Mutating a Minibinder Against a Sulfurtransferase

The target is a sulfurtransferase, or possibly one domain of it: MNNLNADFHVARDTEGYLIDPTDWNELVAAQLAAEEGIELSEVYWPLLRFMRDAWTTNHIAPDVRHVLDFLVSEQGFDKKTAKQQLYKLFPYGYVKQACKIAGMQRPRVWSTG

The starting binder has 63 residues: HRLSPEEFRAAAKRRFRAYLRRNGYSDAEFEKNFGEDAGDEGDDYLFQLFQYFMDENIEEILQ

Predicted complex (target, then binder):
């Protein structure tokens, strides 16, 4: 752990999402995950990186269907097991947990790409 | 959270099935997308909609 990043005070909305997604780093992600009861093991990071890269390109949270495609094409799942993996990694939902931990503002129905 | 992950997902699915019925979807369509055999043949739009449904209704689901 990098001690220079141990004292994060990043702005959060009332539901715990980052107000500014550019405040995100891996230590912020671990803190957001811990608040959700999640320890970010190795399996989380390819998916979080994919979501961050998508956000960097589009400035909105990625559509969960693009995340499914990533799991199928790059991580060896089929559609059924990719959905099962998402439930395993984020038991209380893609929006509440994956988007929050990936450092996105709370997405609205029409704000994902 | 008050519910286990499995309890949460079951409660979320029960509420979403009721929502889909009100919007003209059959139980067969629900099972195709959310049943044990769901996956490659399901409608990924409904999977996406379910993710937003869970977030929008999380307080009701947890009760």
């Amino acid at each position: 752990m990098n001690n220079l990043n141990a004292d994060f005070h990043v702005a959060r909305d009332t539901e715990g999402y980052l107000i500014d997604p550019t405040d995100w780093n891996e230590l912020v992600a671990a803190q957001l995950a811990a608040e959700e009861g999640i320890e970010l093991s190795e399996v989380y990071w390819p998916l979080l990186r994919f979501m961050r890269d998508a956000w960097t390109t589009n400035h909105i949270a990625p559509d969960v269907r693009h995340v499914l495609d990533f799991l199928v094409s790059e991580q060896g799942f089929d559609k059924k097991t990719a959905k099962q993996q998402l439930y395993k990694l984020f038991p209380y939902g893609y929006v509440k947990q994956a988007c929050k931990i990936a450092g996105m503002q709370r997405p609205r129905v029409w704000s994902t790409g | 959270h008050r519910l286990s992950p499995e309890e949460f997902r079951a409660a979320a699915k029960r509420r979403f099935r009721a929502y889909l019925r009100r919007n003209g979807y059959s139980d067969a369509e629900f099972e195709k997308n959310f049943g044990e055999d769901a996956g490659d043949e399901g409608d990924d739009y409904l999977f996406q909609l379910f993710q937003y449904f869970m977030d929008e209704n999380i307080e009701e689901i947890l009760q």

On the target, helical residues Val64, Leu68, Leu86 and Tyr87 form a hydrophobic patch bordered by Arg65, Lys79 and Lys83, while loops present Tyr92, Val95 and Lys96. The binder lays its third helix across this site, with its first helix alongside. All structures and binding effects described here come from computation, and none has been measured. Each trial mutates the best design so far, called the incumbent.

1. D40E+I58F scores level with the starting design. In a binder loop, Glu40 keeps the negative charge that aspartate places near target Asp78. On the third helix, Phe58 retains isoleucine's contact with target Lys96 and also reaches Tyr92, but the pair brings no net gain and is set aside.

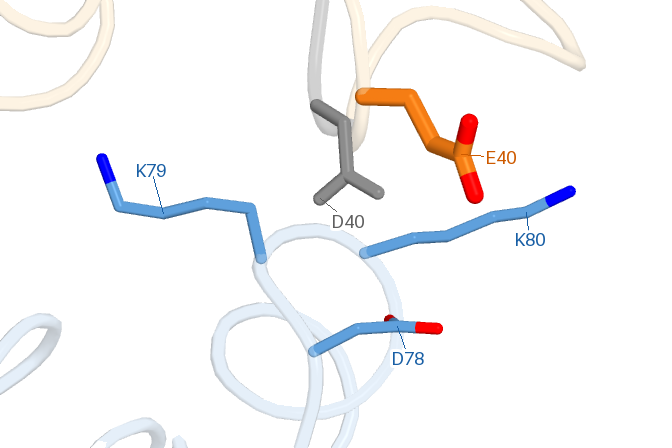
D40E near target Asp78, Lys79 and Lys80, with the old side chain gray, the new one orange and target residues blue. Only one of the repeated predictions is pictured each time, with dashes for its possible hydrogen bonds; the text counts only contacts that most of the models share.

2. For Q48E+L62Q, the predicted effect is neutral. Binder Gln48, on the third helix, hydrogen-bonds to target Asp63 and Arg65. Glutamate forms a salt bridge with the arginine but shares the aspartate's charge, so attraction and repulsion may cancel. Near the binder's end, Gln62 only grazes target Tyr92.

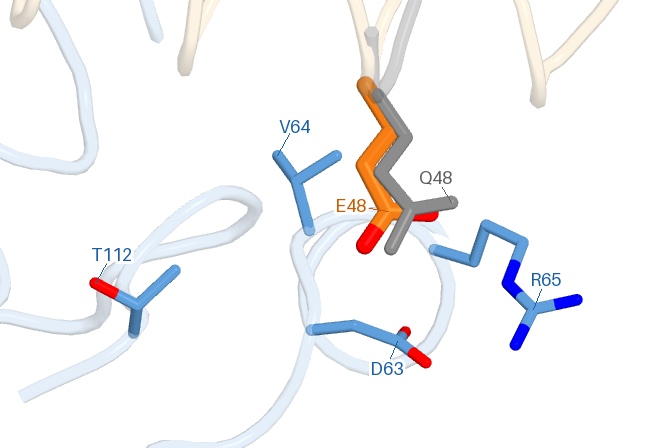
Q48E with target Asp63, Val64 and Arg65.

3. F47Y+Q48R leaves predicted binding about unchanged. Binder Phe47 rests against target Val64, Leu68, Lys83, Leu86 and Tyr87, and tyrosine gives up the last two. Binder Arg48 pairs with target Asp63 and hydrogen-bonds to Thr112 and the Val109 backbone, but lies near the positive Arg65. Gains and losses may balance.

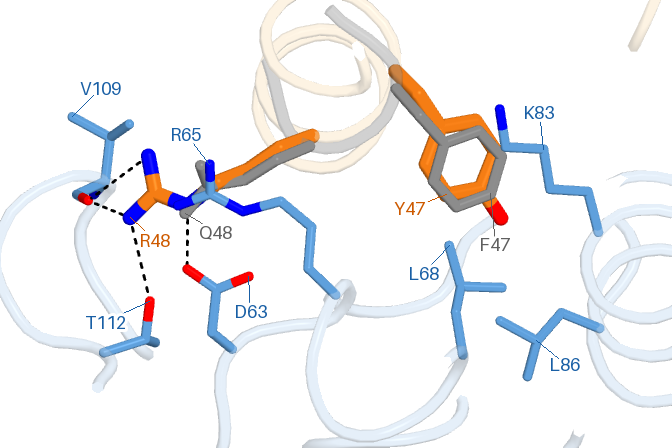
F47Y and Q48R among target Asp63, Arg65, Leu68, Lys83, Val109 and Thr112.

4. E36N+F47E+D55S scores below the incumbent. Binder Glu47 hydrogen-bonds to target Tyr87 but retains packing only with Val64. Binder loop position 36 loses a backbone hydrogen bond to target Lys80, and binder Ser55 lacks aspartate's salt bridge to target Arg106. Any of these losses could contribute.

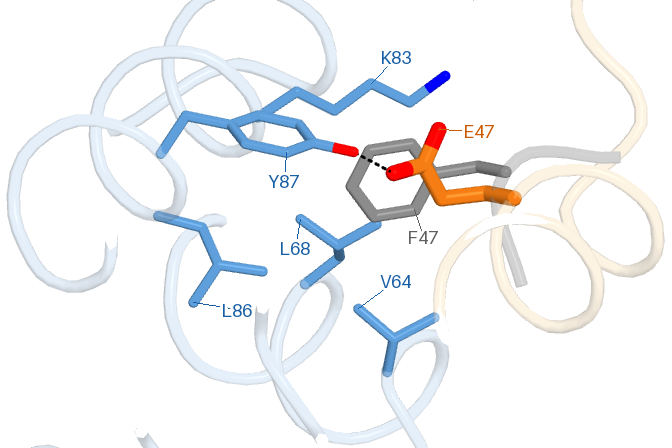
F47E beside target Val64, Leu68 and Tyr87.

5. P5V+D37H+F47W is predicted to diminish binding greatly. Binder Val5, on the first helix, keeps proline's contacts with target Pro91 and Tyr92, while loop position 37 loses only a faint contact with target Lys80. Binder Trp47 keeps phenylalanine's partners and adds a hydrogen bond to target Tyr87, which loses its packing with binder Phe50. The larger ring may disturb the fit, but the contacts hardly explain so large a drop.

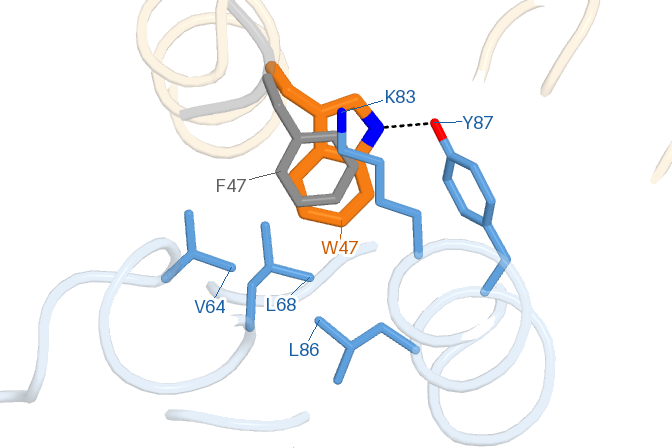
F47W with target Val64, Leu68, Lys83, Leu86 and Tyr87.

6. The predicted effect of L3F+D40Y+F47R is strongly negative. The variant cannot be placed reliably on the target, so its contacts are unknown. Arginine seems ill suited to a hydrophobic patch edged with lysines, although the new aromatic residues in the binder's loops could also be responsible.

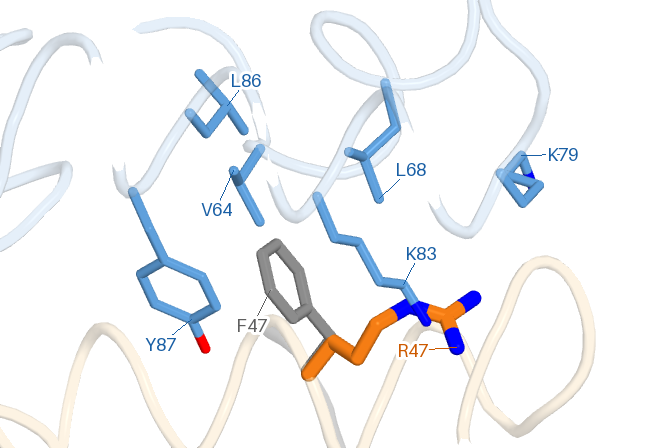
F47R, laid onto the earlier design's pose, near target Leu68, Lys79, Lys83 and Tyr87.

7. D37Q+F47D scores about the same as the incumbent. Binder Gln37 makes no lasting contact, and Asp47 trades all of phenylalanine's packing for a salt bridge to target Lys83, which binder Asp44 relinquishes. The ring is apparently replaceable here, perhaps because a short acid can use the patch's positive rim.

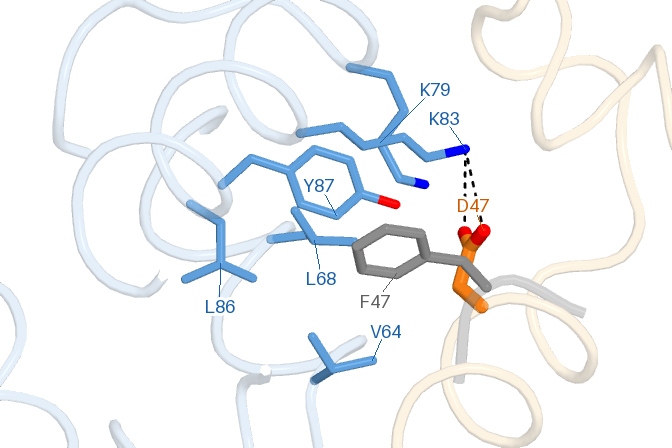
F47D beside target Val64, Lys79, Lys83 and Tyr87.

8. H1Y+F47W is predicted to diminish binding. Unlike histidine, binder Tyr1 engages target Glu36, Tyr92 and Lys96. Binder Trp47 again hydrogen-bonds to target Tyr87, and binder Phe50 again loses its packing there. Binder Gln51 switches its hydrogen bond from the target's Tyr94 backbone to Tyr87. Together with trial 5, this casts suspicion on tryptophan without isolating it.

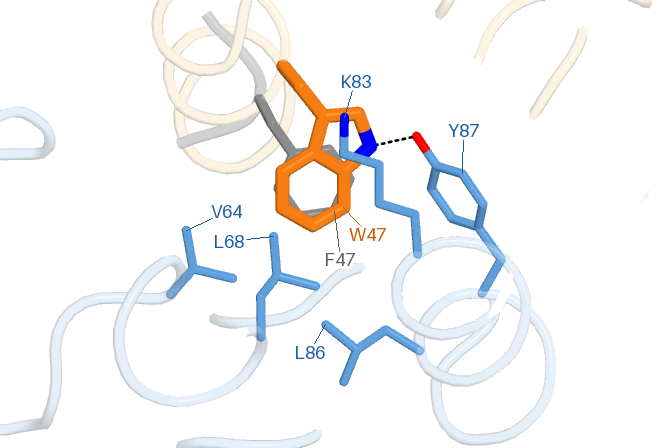
F47W among target Val64, Leu68, Leu86 and Tyr87.

9. F8W+F47Y+Q51R scores far below the incumbent, and no dependable bound structure emerges. In the incumbent, binder Phe8 lies against target Tyr92, and binder Gln51 fits against target Val64 and Tyr94. Since Tyr47 is tolerated in trial 3, the bulkier replacements at 8 and 51 are the likelier causes.

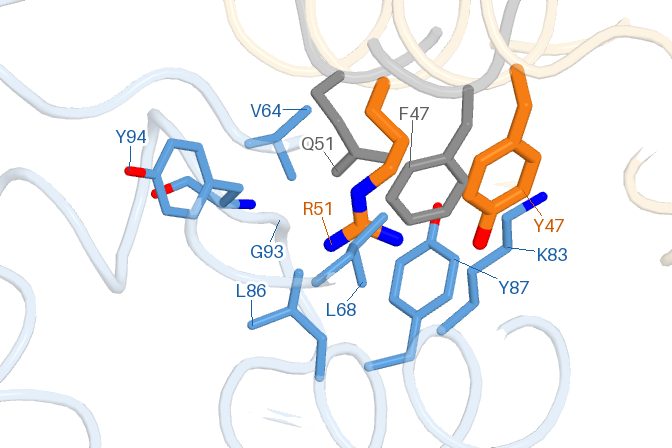
F47Y and Q51R with target Val64, Tyr87, Gly93 and Tyr94.

10. With D37G+F47M, the predicted effect is strongly negative. Binder Met47 keeps only target Tyr87 as a packing partner, while binder Gly37 still just brushes target Lys80. Methionine sheds packing without the salt bridge that aspartate gains, and glycine may loosen the binder's loop. Either could matter.

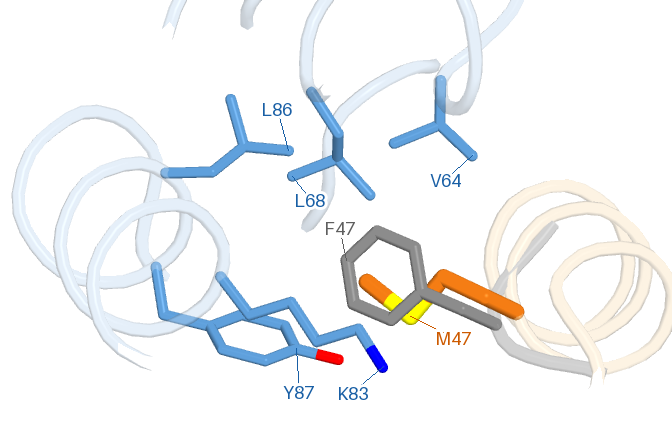
F47M near target Val64, Leu68, Leu86 and Tyr87.

11. D40Y+D55Q scores below the incumbent. Binder Tyr40 removes the like charge near target Asp78 but only skims Lys79 and Lys80. Binder Gln55 stays against target Val95 and exchanges the Arg106 salt bridge for a hydrogen bond to Tyr17 and contact with Lys96. The contacts do not reveal which mutation is costly.

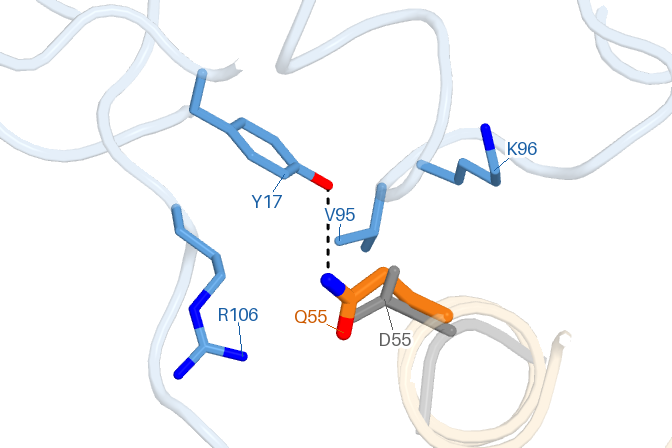
D55Q with target Tyr17, Val95, Lys96 and Arg106.

12. Y45H+Q48Y+D55N has a neutral predicted effect. Binder position 45 remains marginal to target Arg65, and binder Tyr48 packs against target Asp63, Val64 and Arg65 without glutamine's hydrogen bonds. Binder Asn55 bonds to target Tyr17 instead of Arg106, suggesting that the salt bridge is dispensable. The starting design remains the incumbent.

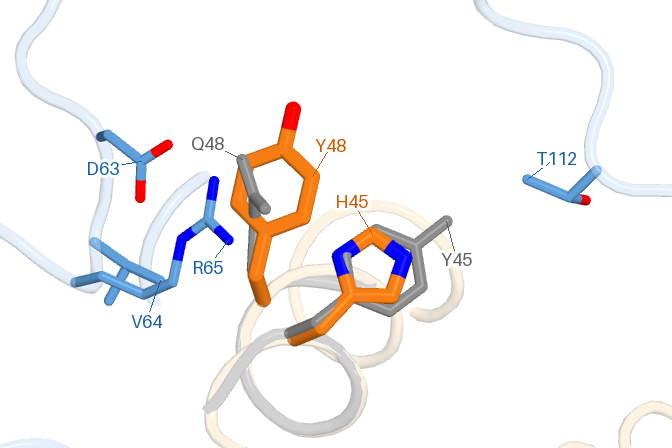
Y45H and Q48Y beside target Asp63, Val64 and Arg65.

13. D55A+I58F is predicted to boost binding, and both mutations enter the incumbent. Binder Ala55 gives up the bridge to target Arg106 and lies against Val95 and Lys96, while binder Phe58 spans target Tyr92 and Lys96. Elsewhere, binder Gln51 and Met54 gain contacts with target Tyr87, and binder Arg9 hydrogen-bonds to the target's Pro91 backbone. Nonpolar side chains plausibly suit the valine, the tyrosine ring and the lysine's hydrocarbon stem. Because I58F brings no gain alongside D40E in trial 1, the benefit may depend on alanine or on the combination.

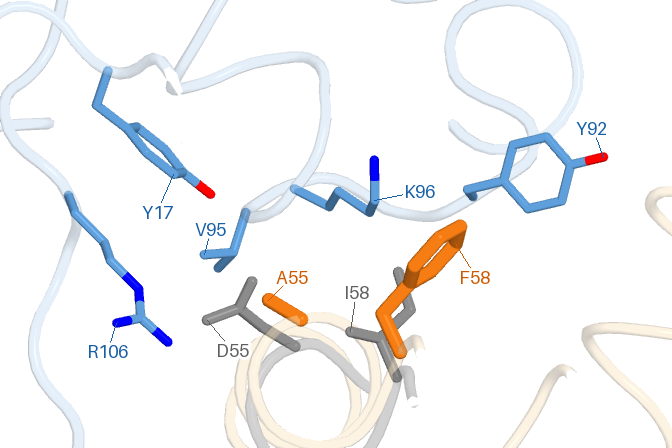
D55A and I58F with target Tyr92, Val95, Lys96 and Arg106.

14. D37Q+Y52V scores level with the new incumbent and is not kept. Binder Tyr52 covers target Val95, Pro107, Arg108 and Val109, whereas valine reaches only Val109. Binder Gln37 again has no lasting partner. The ring's broad contact seems to contribute less than its extent suggests.

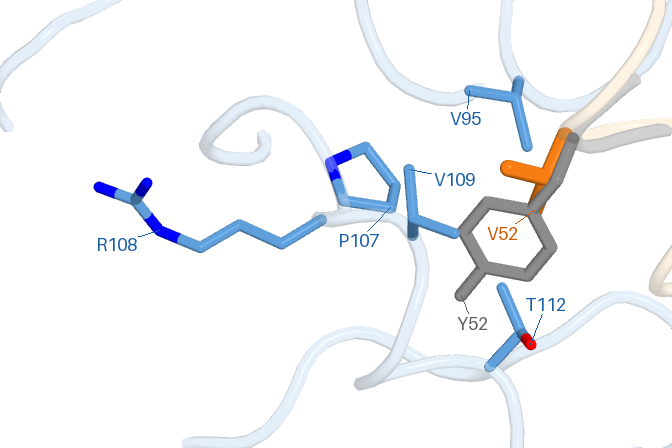
Y52V near target Val95, Pro107, Arg108 and Val109.

15. Q48E+F50L makes little difference to predicted binding, so the incumbent stands. Binder Glu48 still lies against target Asp63 and Val64, but loses glutamine's hydrogen bond to Arg65 without forming a salt bridge. Binder position 50 now scarcely meets target Tyr87 with either side chain, which may explain its tolerance.

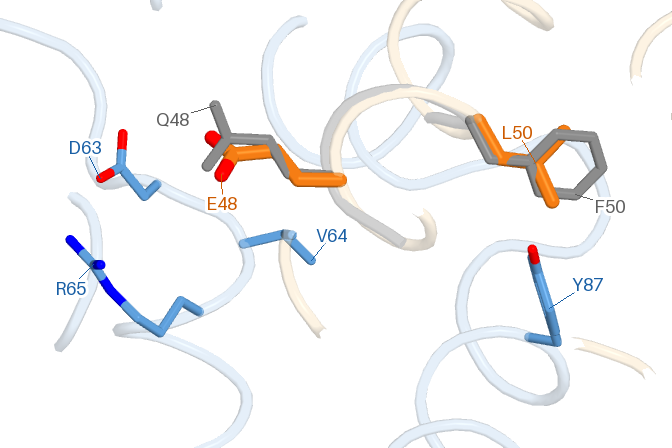
Q48E and F50L with target Asp63, Val64, Arg65 and Tyr87.

16. L20M+Q48E+L62Q scores above the incumbent and replaces it. Binder Glu48 forms a salt bridge with target Arg65 in place of a hydrogen bond, despite the nearby Asp63. Binder Gln62 grazes target Tyr92, and position 20, on the binder's first helix, has no stable target contact before or after. Since Q48E+L62Q is neutral in trial 2, the difference may lie in Met20 or in the mutations inherited from trial 13. The contacts leave this unresolved.

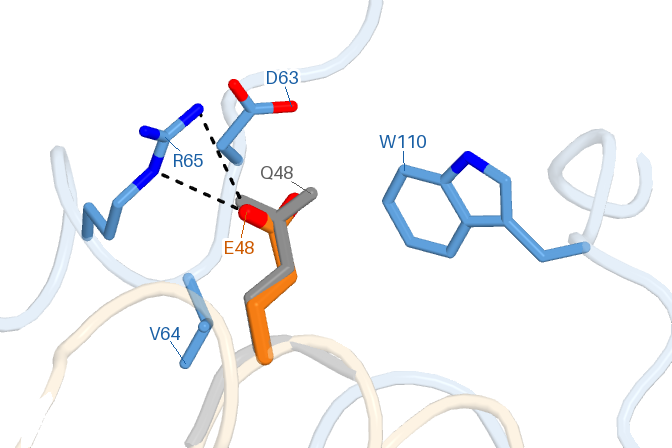
Q48E beside target Asp63, Val64, Arg65 and Trp110.

The best design carries L20M+Q48E+D55A+I58F+L62Q and scores far above the start, with a confidently predicted interface. Its sequence is: HRLSPEEFRAAAKRRFRAYMRRNGYSDAEFEKNFGEDAGDEGDDYLFELFQYFMAENFEEIQQ

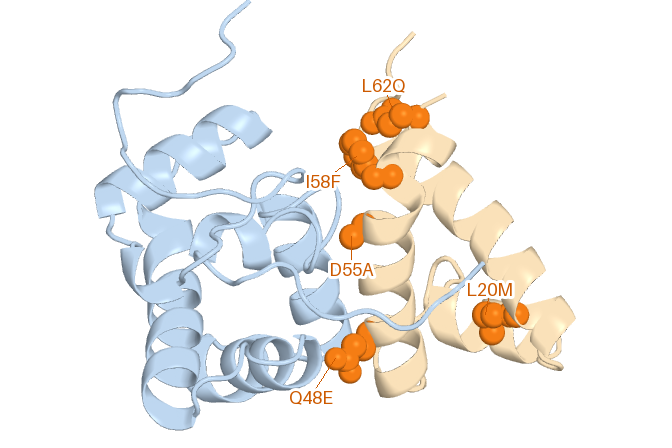
The final complex, with the target pale blue, the binder pale orange and side chains that differ from the start as orange spheres.

The predictions favor a binder whose third helix carries the interface. Its Phe47 covers the hydrophobic patch, Asp44 pairs with target Lys79, and Gln51 hydrogen-bonds to target Tyr87 and the Tyr94 backbone. From the first helix, binder Pro5, Phe8 and Arg9 add support around target Tyr87, Pro91 and Tyr92. Against target Tyr92, Val95 and Lys96, the favored combination is a small nonpolar residue at binder position 55 and an aromatic one at 58. Binder position 48 accepts varied side chains, with glutamate in the best design, and position 52 tolerates a smaller hydrophobic one.

Position 47 calls for the most care. Variants with tyrosine or aspartate can hold level, but no replacement scores above phenylalanine, and those carrying tryptophan, methionine, glutamate or arginine all score lower, always alongside other mutations. The predictions also argue against enlarging binder positions 8 and 51 together, and against pairing Tyr40 with Gln55.